# Side-chain changes in a minibinder against an LTXXQ motif family protein

The target is an LTXXQ motif family protein from Dokdonia.

Target sequence: MKKIIIIVLLAFTTFANAQRPNKEKVKALKIAHITERVALSSEEAQAFWPVYNTHESNMENLRRQERKLLSDLKNNFDQLSEEESKTALNTLSKLSQDKLNEKERLITQLKDIISSKKILTLLKAEEDFKRVLFDQIRKRRGKFGNRSNGGM

Starting binder sequence: MTAKELRKRLRASAENGDDSIIIELREKGLAESSIQLLIKQAMDSSSAEEFLENAKEGAEIVLDYADDYVEILATYDLLDFLEEVEEDSQ

The two are predicted to dock like this:
């Protein structure tokens, strides 16, 4: 009940925040999704979220670097030298390893906080999160879409 | 092609099996996952404007959580296509 109210309130604040409405909304939706799916107790949540939020920040930074590199490669592919191609491959390989290292660090840290079964549930919940976002968009437009200015 | 035309044709594919738009999107180089995203947003939207906004938001979500290079590149192709559709709709 309280989590639904938080989601609705955050949706309203995202309209007031011009350039980045989706990040705050996405964060609120993910918090609600993970809390429900993993069944975090209040004590578990207090220890879990600082660790998970740091992990998400680190992953976002790595994903942003990867997206930028791939976008640059896409836009300049015909003009790449062999040296530039080798450098790009090495960078992509390092980013892949860094993402793996970050995922492994998360699991290691969480073993002291929640059960291994809850960690497995988290991994599944993360994979499903894209679908949750699409479903929430549809539900929002079915319930609250009339209040948006039609430009949603 | 406008967002209105695109949405109509995607809905016709899903409802009636008229796959002409699917073939066209494949010829433009869109990945099957991108085409499925477009179909879903066409069916779940109530207007062409909502369809386009939801499709762009869906593509941005994929970019934020993509873990492999093929998915990232495919999603940039989708965003390029949606920008073209937006321009054609103005």
């Amino acid at each position: 009940m309280k989590k639904i109210i938080i989601i609705v309130l955050l949706a309203f604040t995202t309209f007031a925040n011009a350039q980045r409405p989706n990040k705050e909304k996405v964060k609120a939706l993910k918090i609600a999704h993970i809390t429900e799916r993993v069944a975090l107790s209040s004590e578990e949540a207090q220890a879990f979220w600082p660790v998970y939020n740091t992990h998400e920040s680190n992953m976002e930074n790595l994903r942003r670097q990867e997206r930028k590199l791939l976008s640059d490669l896409k836009n300049n592919f015909d003009q790449l030298s062999e040296e530039e191609s080798k450098t790009a491959l090495n960078t992509l390989s390092k980013l892949s390893q860094d993402k793996l290292n970050e995922k492994e660090r998360l699991i290691t840290q969480l073993k002291d906080i929640i059960s291994s079964k809850k960690i497995l549930t988290l991994l599944k919940a993360e994979e499903d999160f894209k679908r949750v976002l699409f479903d929430q968009i549809r539900k929002r437009r079915g319930k609250f879409g009339n209040r948006s200015n039609g430009g949603m | 092609m406008t967002a209105k035309e695109l949405r109509k044709r995607l809905r016709a594919s899903a409802e009636n099996g008229d796959d002409s738009i699917i073939i066209e999107l494949r010829e433009k180089g869109l990945a099957e996952s991108s085409i499925q995203l477009l179909i879903k947003q066409a069916m779940d939207s109530s207007s062409a404007e909502e369809f386009l906004e939801n499709a762009k938001e869906g593509a941005e979500i994929v970019l934020d959580y993509a873990d492999d290079y093929v998915e990232i590149l495919a999603t940039y192709d989708l965003l390029d296509f949606l920008e073209e559709v937006e321009e054609d709709s103005q």

All structures and effects on binding described here are computational predictions, not measurements.

## I61→M

Binder I61, in helix 4, rests against target L133. The binder with I61→M should bind the target less avidly than the running best, here the starting design. The mutant cannot be placed reliably on the target, so its contacts are unknown. Since methionine is also hydrophobic, the site may depend on isoleucine's compact, branched shape.

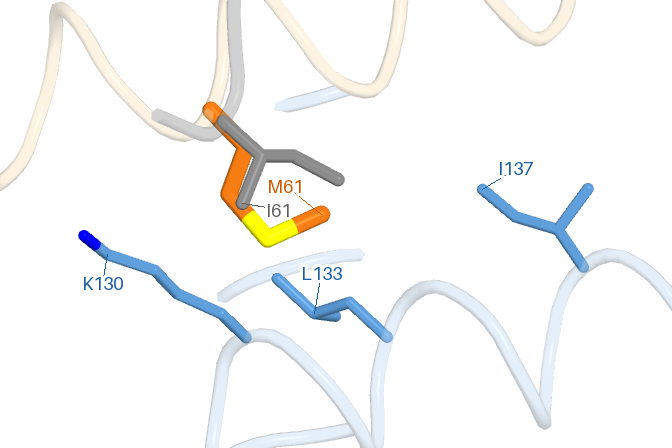
I61→M laid onto the earlier pose, with the old side chain gray, the new one orange and target K130, L133 and I137 blue. The close-ups each come from a single predicted structure, whose polar contacts are dashed; the discussion ignores those that don't recur across predictions.

## D64→E

Binder D64, in helix 4, forms a salt bridge with target R67. With D64→E, the predicted affinity stays about where it was, and the change is not kept. The pose shifts, the bridge is lost, and the longer acid lies near target E60, a like charge. The bridge therefore seems to contribute little.

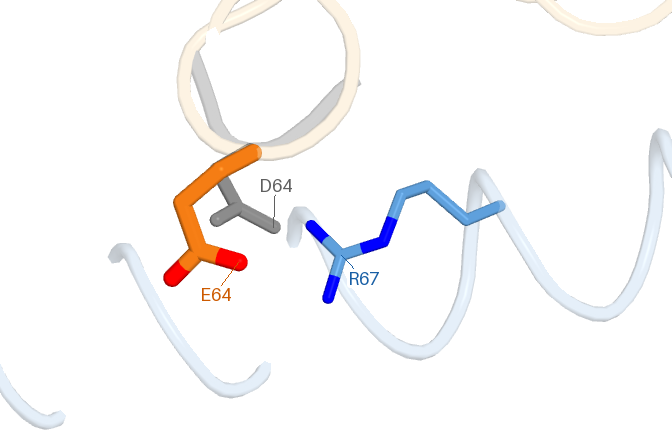
D64→E beside target R67.

## A66→G

Binder A66, in the loop between helices 4 and 5, only grazes target R63. All told, the A66→G mutant is predicted to bind much as the running best does, and alanine stays. Glycine brushes target R63, E66 and K130, while binder I72 loses contact with target E66. The methyl group appears dispensable.

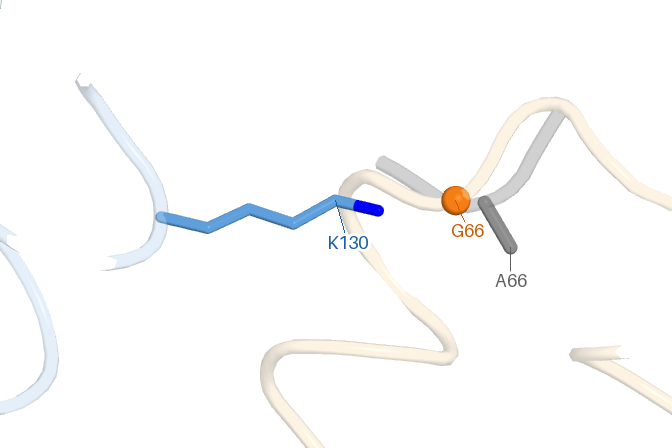
A66→G beside target K130.

## E53→Q

Binder E53, in helix 4, has no consistent contact with the target. The binder with E53→Q should bind about as avidly as the running best, which stands. Glutamine finds no lasting partner either, which probably explains why removing the charge matters little.

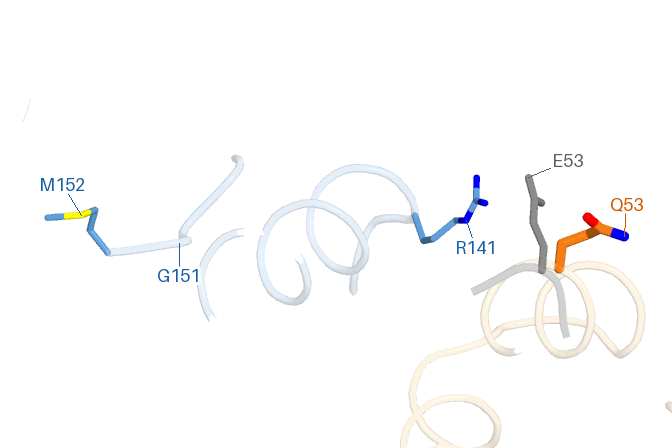
E53→Q with target R141, G151 and M152.

## I72→F

Binder I72, in helix 5, lies against target E66 and L70. With I72→F, the predicted affinity falls, and isoleucine is retained. No dependable binding pose emerges. A rigid aromatic ring may be too bulky for the space against this target helix.

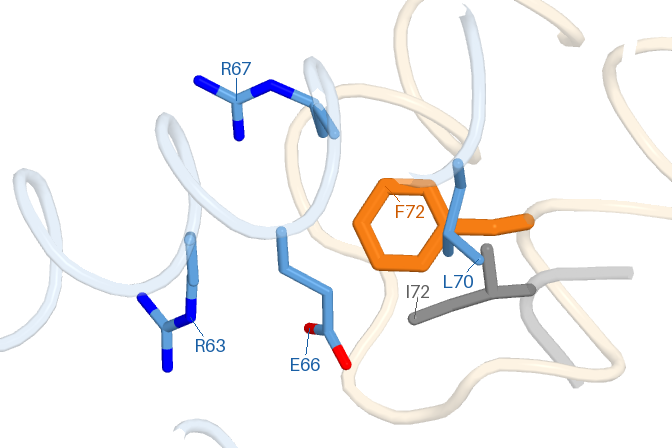
I72→F among target R63, E66, R67 and L70.

## E50→A, I61→Q and L63→F

In binder helix 4, E50 forms a salt bridge with target R141, I61 touches target L133, and L63 leans on target R67 and hydrogen-bonds to it through the backbone. All told, the mutant with E50→A, I61→Q and L63→F is predicted to bind more weakly, and it is dropped. Its placement is uncertain. A polar residue at the hydrophobic contact of position 61 is a plausible cause, but the removed acid and added ring could also contribute.

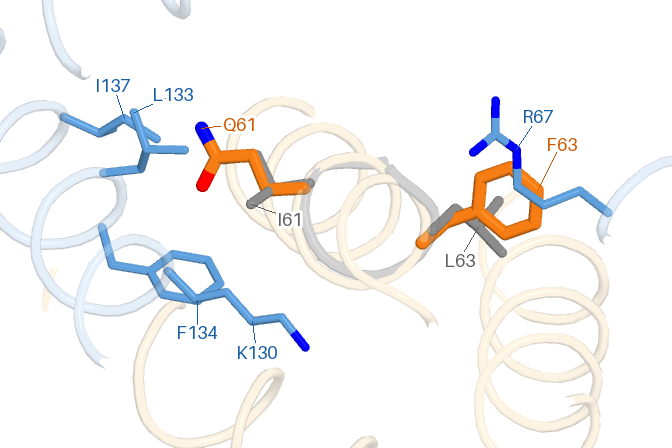
L63→F and I61→Q laid onto the earlier pose, with target R67, K130, L133, F134 and I137.

## I61→R

This change puts a charged residue in place of binder I61, the neighbor of target L133. The binder with I61→R should bind less avidly than the running best, still the starting design. Its contacts cannot be assigned with confidence. Together with methionine and glutamine, arginine suggests that long, flexible side chains substitute poorly for isoleucine here, whatever their polarity.

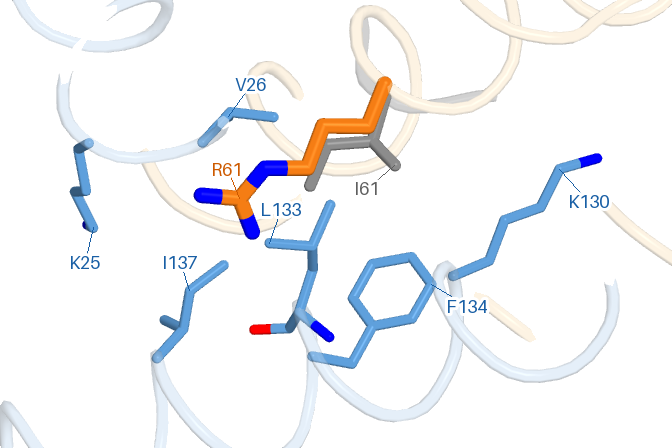
I61→R laid onto the earlier pose, with target K25, V26, K130, L133, F134 and I137.

## I23→E, Y65→F and Y69→R

Binder I23, in helix 2, makes no regular target contact, while Y65, in helix 4, meets target V26, F129 and L133. Binder Y69, in helix 5, lies against target E66, L70 and L92 and hydrogen-bonds to target S96 and the L92 backbone. With I23→E, Y65→F and Y69→R, the predicted affinity rises, and this mutant becomes the running best.

Binder E23 stays out of the interface, and F65 sits against target F129, K130 and L133. Binder R69 preserves the tyrosine's contacts and adds a salt bridge with target E66. Arginine's long stem and charged, hydrogen-donating tip plausibly suit this mix of leucines and polar groups, although no single change can be credited.

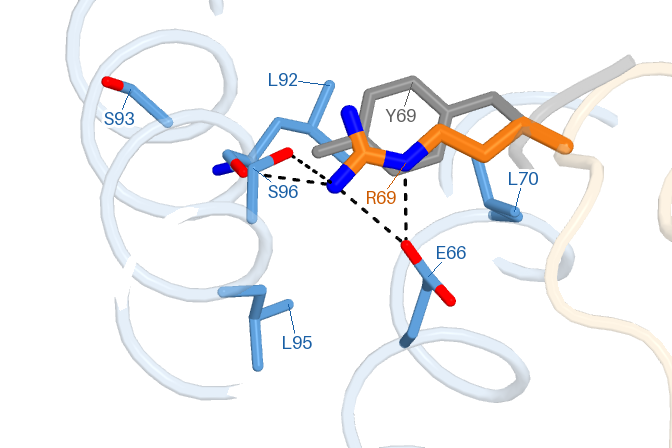
Y69→R among target E66, L70, L92, S93, L95 and S96.

## R69→D

Binder R69 pairs with target E66, touches L70 and L92, and hydrogen-bonds to S96 and the L92 backbone. All told, the R69→D mutant is predicted to bind far more weakly, so arginine stays. The complex has no trustworthy pose. Aspartate is probably too short to reach these partners, cannot donate the same hydrogen bonds, and would face a like charge in target E66.

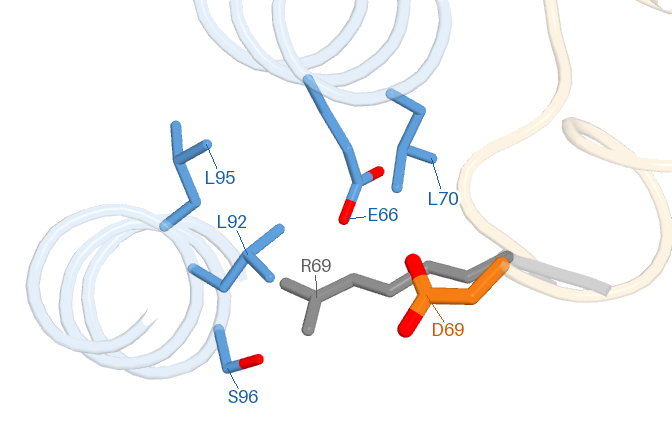
R69→D laid onto the earlier pose, with target E66, L70, L92, L95 and S96.

## Q36→E

Binder Q36, in helix 3, has no persistent partner on the target. The binder with Q36→E should bind far more avidly than the running best, and it takes that place.

The pose shifts, and E36 lies against target R138 and K139, with a backbone-to-backbone hydrogen bond to K139. Binder S33 gains contact with target R138, and binder K40 now rests on target I137 and R138 without its earlier like-charge approach to R138. Binder E57 leaves target I137, and binder D67 loses its salt bridge with target K103. The acid may help helix 3 settle beside this basic stretch through general electrostatic attraction, since it forms no salt bridge itself.

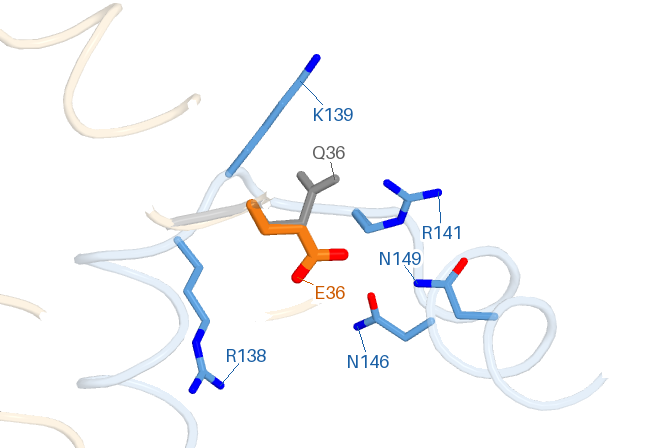
Q36→E, with the old binder laid onto the new pose, near target R138, K139, R141, N146 and N149.

## E57→R, R69→Y and D80→E

Binder E57, in helix 4, touches target P21 and N22 and hydrogen-bonds to the N22 backbone. In helix 5, binder R69 bridges to target E66 beside L70, L92 and S96, and binder D80 bridges to target K74. With E57→R, R69→Y and D80→E, the predicted affinity falls sharply, and none is kept.

In a shifted pose, R57 still touches target N22 but approaches the positive target R20, Y69 contacts only target L70, and E80 keeps its bridge. Binder V62 gains target I137, while binder E36 loses its backbone hydrogen bond. Repulsion at 57 and lost interactions at 69 are both likely costs, but they cannot be separated.

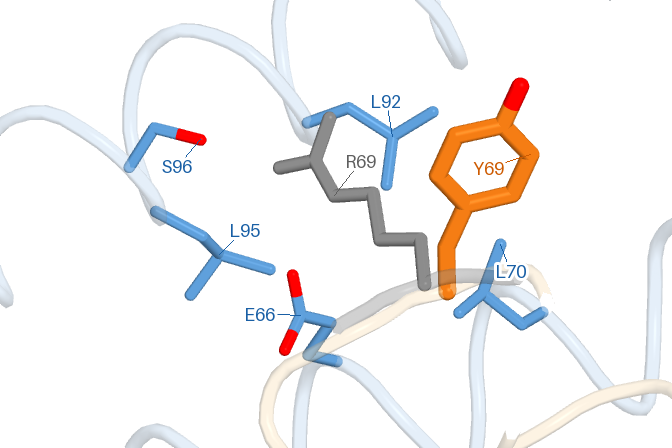
R69→Y among target E66, L70, L92, L95 and S96.

## A66→W

In the running best, binder loop residue A66 lightly brushes target R63 and F134. All told, the A66→W mutant is predicted to bind more weakly, and it is set aside.

Tryptophan lies against target K130 and F134. Binder I61 trades target P21 for V26 and I137, and binder D64 gains a backbone hydrogen bond to target R63. However, binder F65 loses target F134, and binder D67 loses its bridge to target R63. The large ring seems to displace interactions worth more than those it adds.

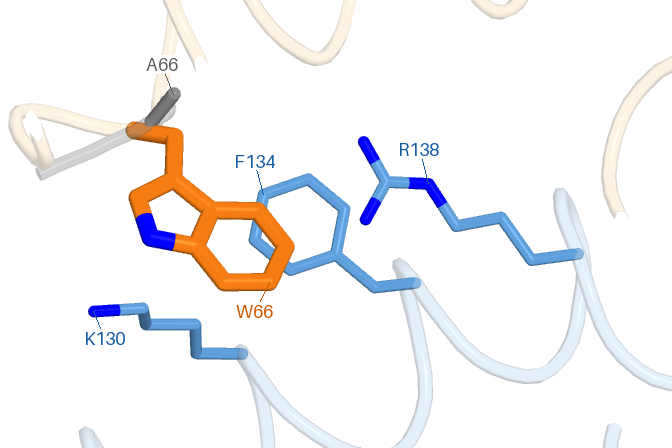
A66→W with target K130, F134 and R138.

## E36→K

Binder E36 adjoins target R138 and K139 and shares a backbone hydrogen bond with the latter. The binder with E36→K should bind less avidly than the running best, which keeps glutamate.

The pose moves, and lysine has no stable target contact. Binder S33 loses target R138, and binder K40 loses target I137 and K139 and again nears the charge of R138, while binder N54 and E57 pick up target I137. The results for glutamine, glutamate and lysine together suggest that this basic region favors a negative charge.

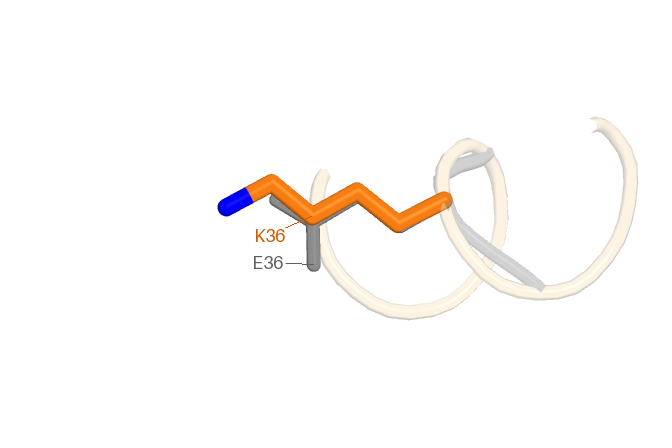
E36→K, with the old binder laid onto the new pose and no target residue near enough to draw.

## L73→Q

Binder L73, in helix 5, makes a hydrophobic contact with target L70. With L73→Q, the predicted affinity falls steeply, and leucine stays. The mutant's position on the target is unresolved. A polar amide probably cannot replace the leucine-to-leucine contact, and it is costly to bury without a hydrogen-bond partner.

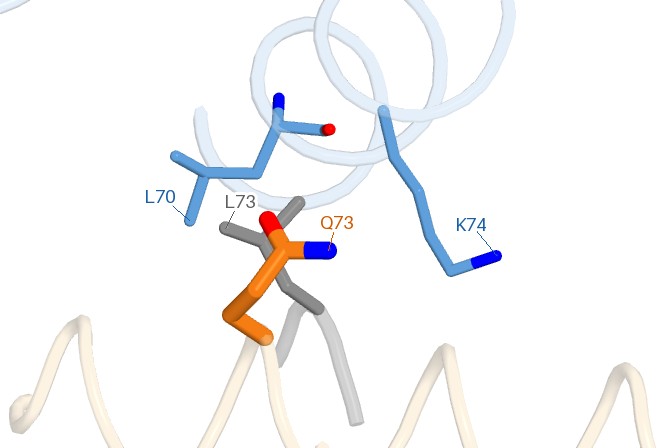
L73→Q beside target L70 and K74.

## V62→I

Binder V62, in helix 4, sits against target F134. All told, the V62→I mutant is predicted to bind more strongly, and it becomes the running best.

As the pose shifts, isoleucine reaches target I137 and R138 as well as F134. Binder L37 also gains target I137 and R138, and binder K40 gains target Q136. The extra carbon likely fills space against this target helix. Binder E36 loses its backbone hydrogen bond with target K139, so that bond appears inessential.

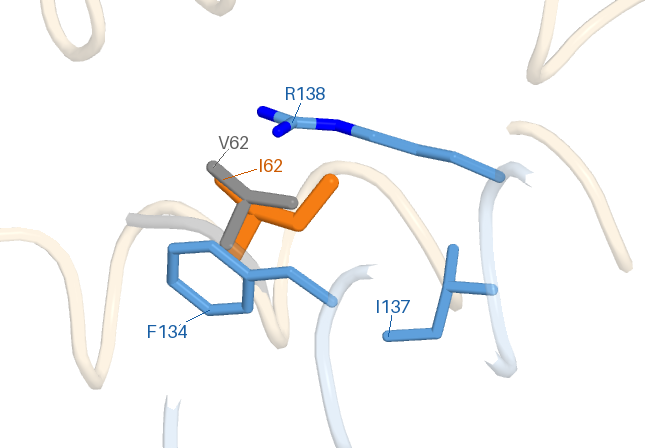
V62→I with target F134, I137 and R138.

## D64→Q

Binder D64 now touches target K23 as well as bridging to target R67. The binder with D64→Q should bind about as avidly as the running best, and aspartate stays. Glutamine keeps the K23 contact but loses the bridge, while binder I39 gains target R140. As with glutamate earlier, giving up this ion pair seems to cost little.

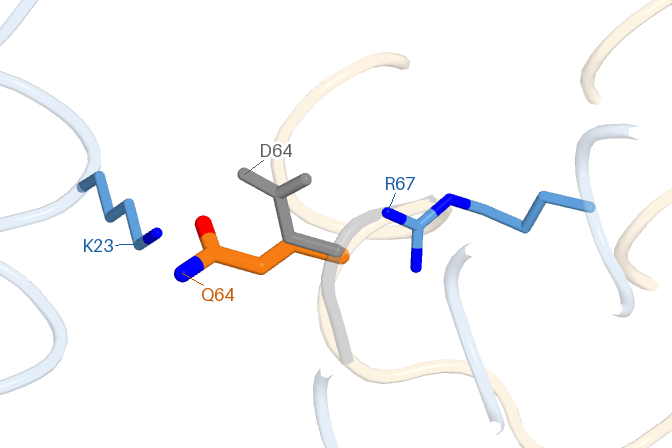
D64→Q with target K23 and R67.

## D67→E

Binder loop residue D67 forms salt bridges with target R63 and K130. With D67→E, the predicted affinity stays roughly where it was, and the change is not carried forward. Glutamate loses those bridges and approaches the acidic target E127. Binder R69 nears the like-charged target K99, and binder L63 loses its backbone hydrogen bond to target R67. These apparently unfavorable shifts do not explain the unchanged outcome.

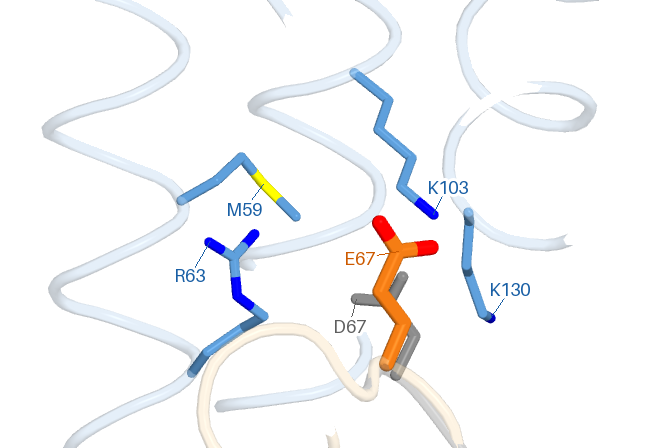
D67→E with target M59, R63, K103 and K130.

## The design with I23→E, Q36→E, V62→I, Y65→F and Y69→R

The best design overall carries these five changes. It is predicted to bind far more strongly than the starting design, and its interface is modelled with confidence.

Final binder sequence: MTAKELRKRLRASAENGDDSIIEELREKGLAESSIELLIKQAMDSSSAEEFLENAKEGAEIILDFADDRVEILATYDLLDFLEEVEEDSQ

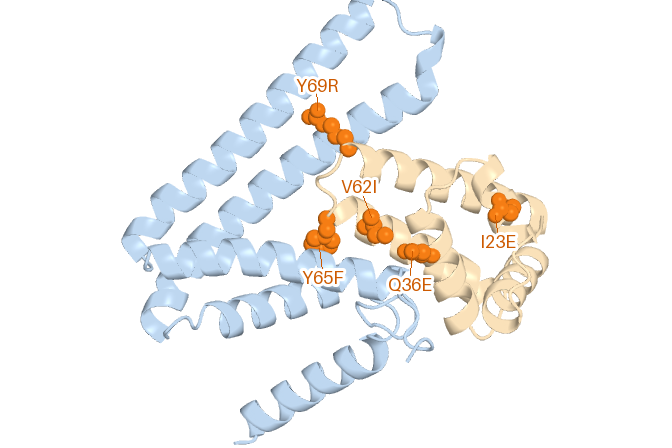
The whole final complex, with the target pale blue, the binder pale orange and the side chains that differ from the start as orange spheres.

## What the predictions favor

The predictions favor closely fitted hydrophobic side chains on two target surfaces. Binder I61, I62 and F65 cover the patch formed by target L133, F134 and I137, with isoleucine preferred at both 61 and 62. Binder I72 and L73 cover target L70, where branched aliphatic residues fare best among those tried.

Around these contacts, they favor complementary charge. Arginine at binder position 69 combines nonpolar contact and hydrogen bonding with a salt bridge to target E66. Glutamate at binder position 36 appears to suit the basic region around target R138 and K139, although binder S33, L37, K40 and Q41 make helix 3's direct contacts in the final complex. Binder Y76, D77 and D80 engage target K74, and binder E57 and E71 pair with target R20 and R138 respectively, but none is tested alone.

The predictions disfavor long, flexible residues at binder position 61, tryptophan at 66, phenylalanine at 72, a polar amide at 73, aspartate at 69 and lysine at 36. Conservative changes at binder positions 53, 64, 66 and 67 make little predicted difference, even when they break a salt bridge.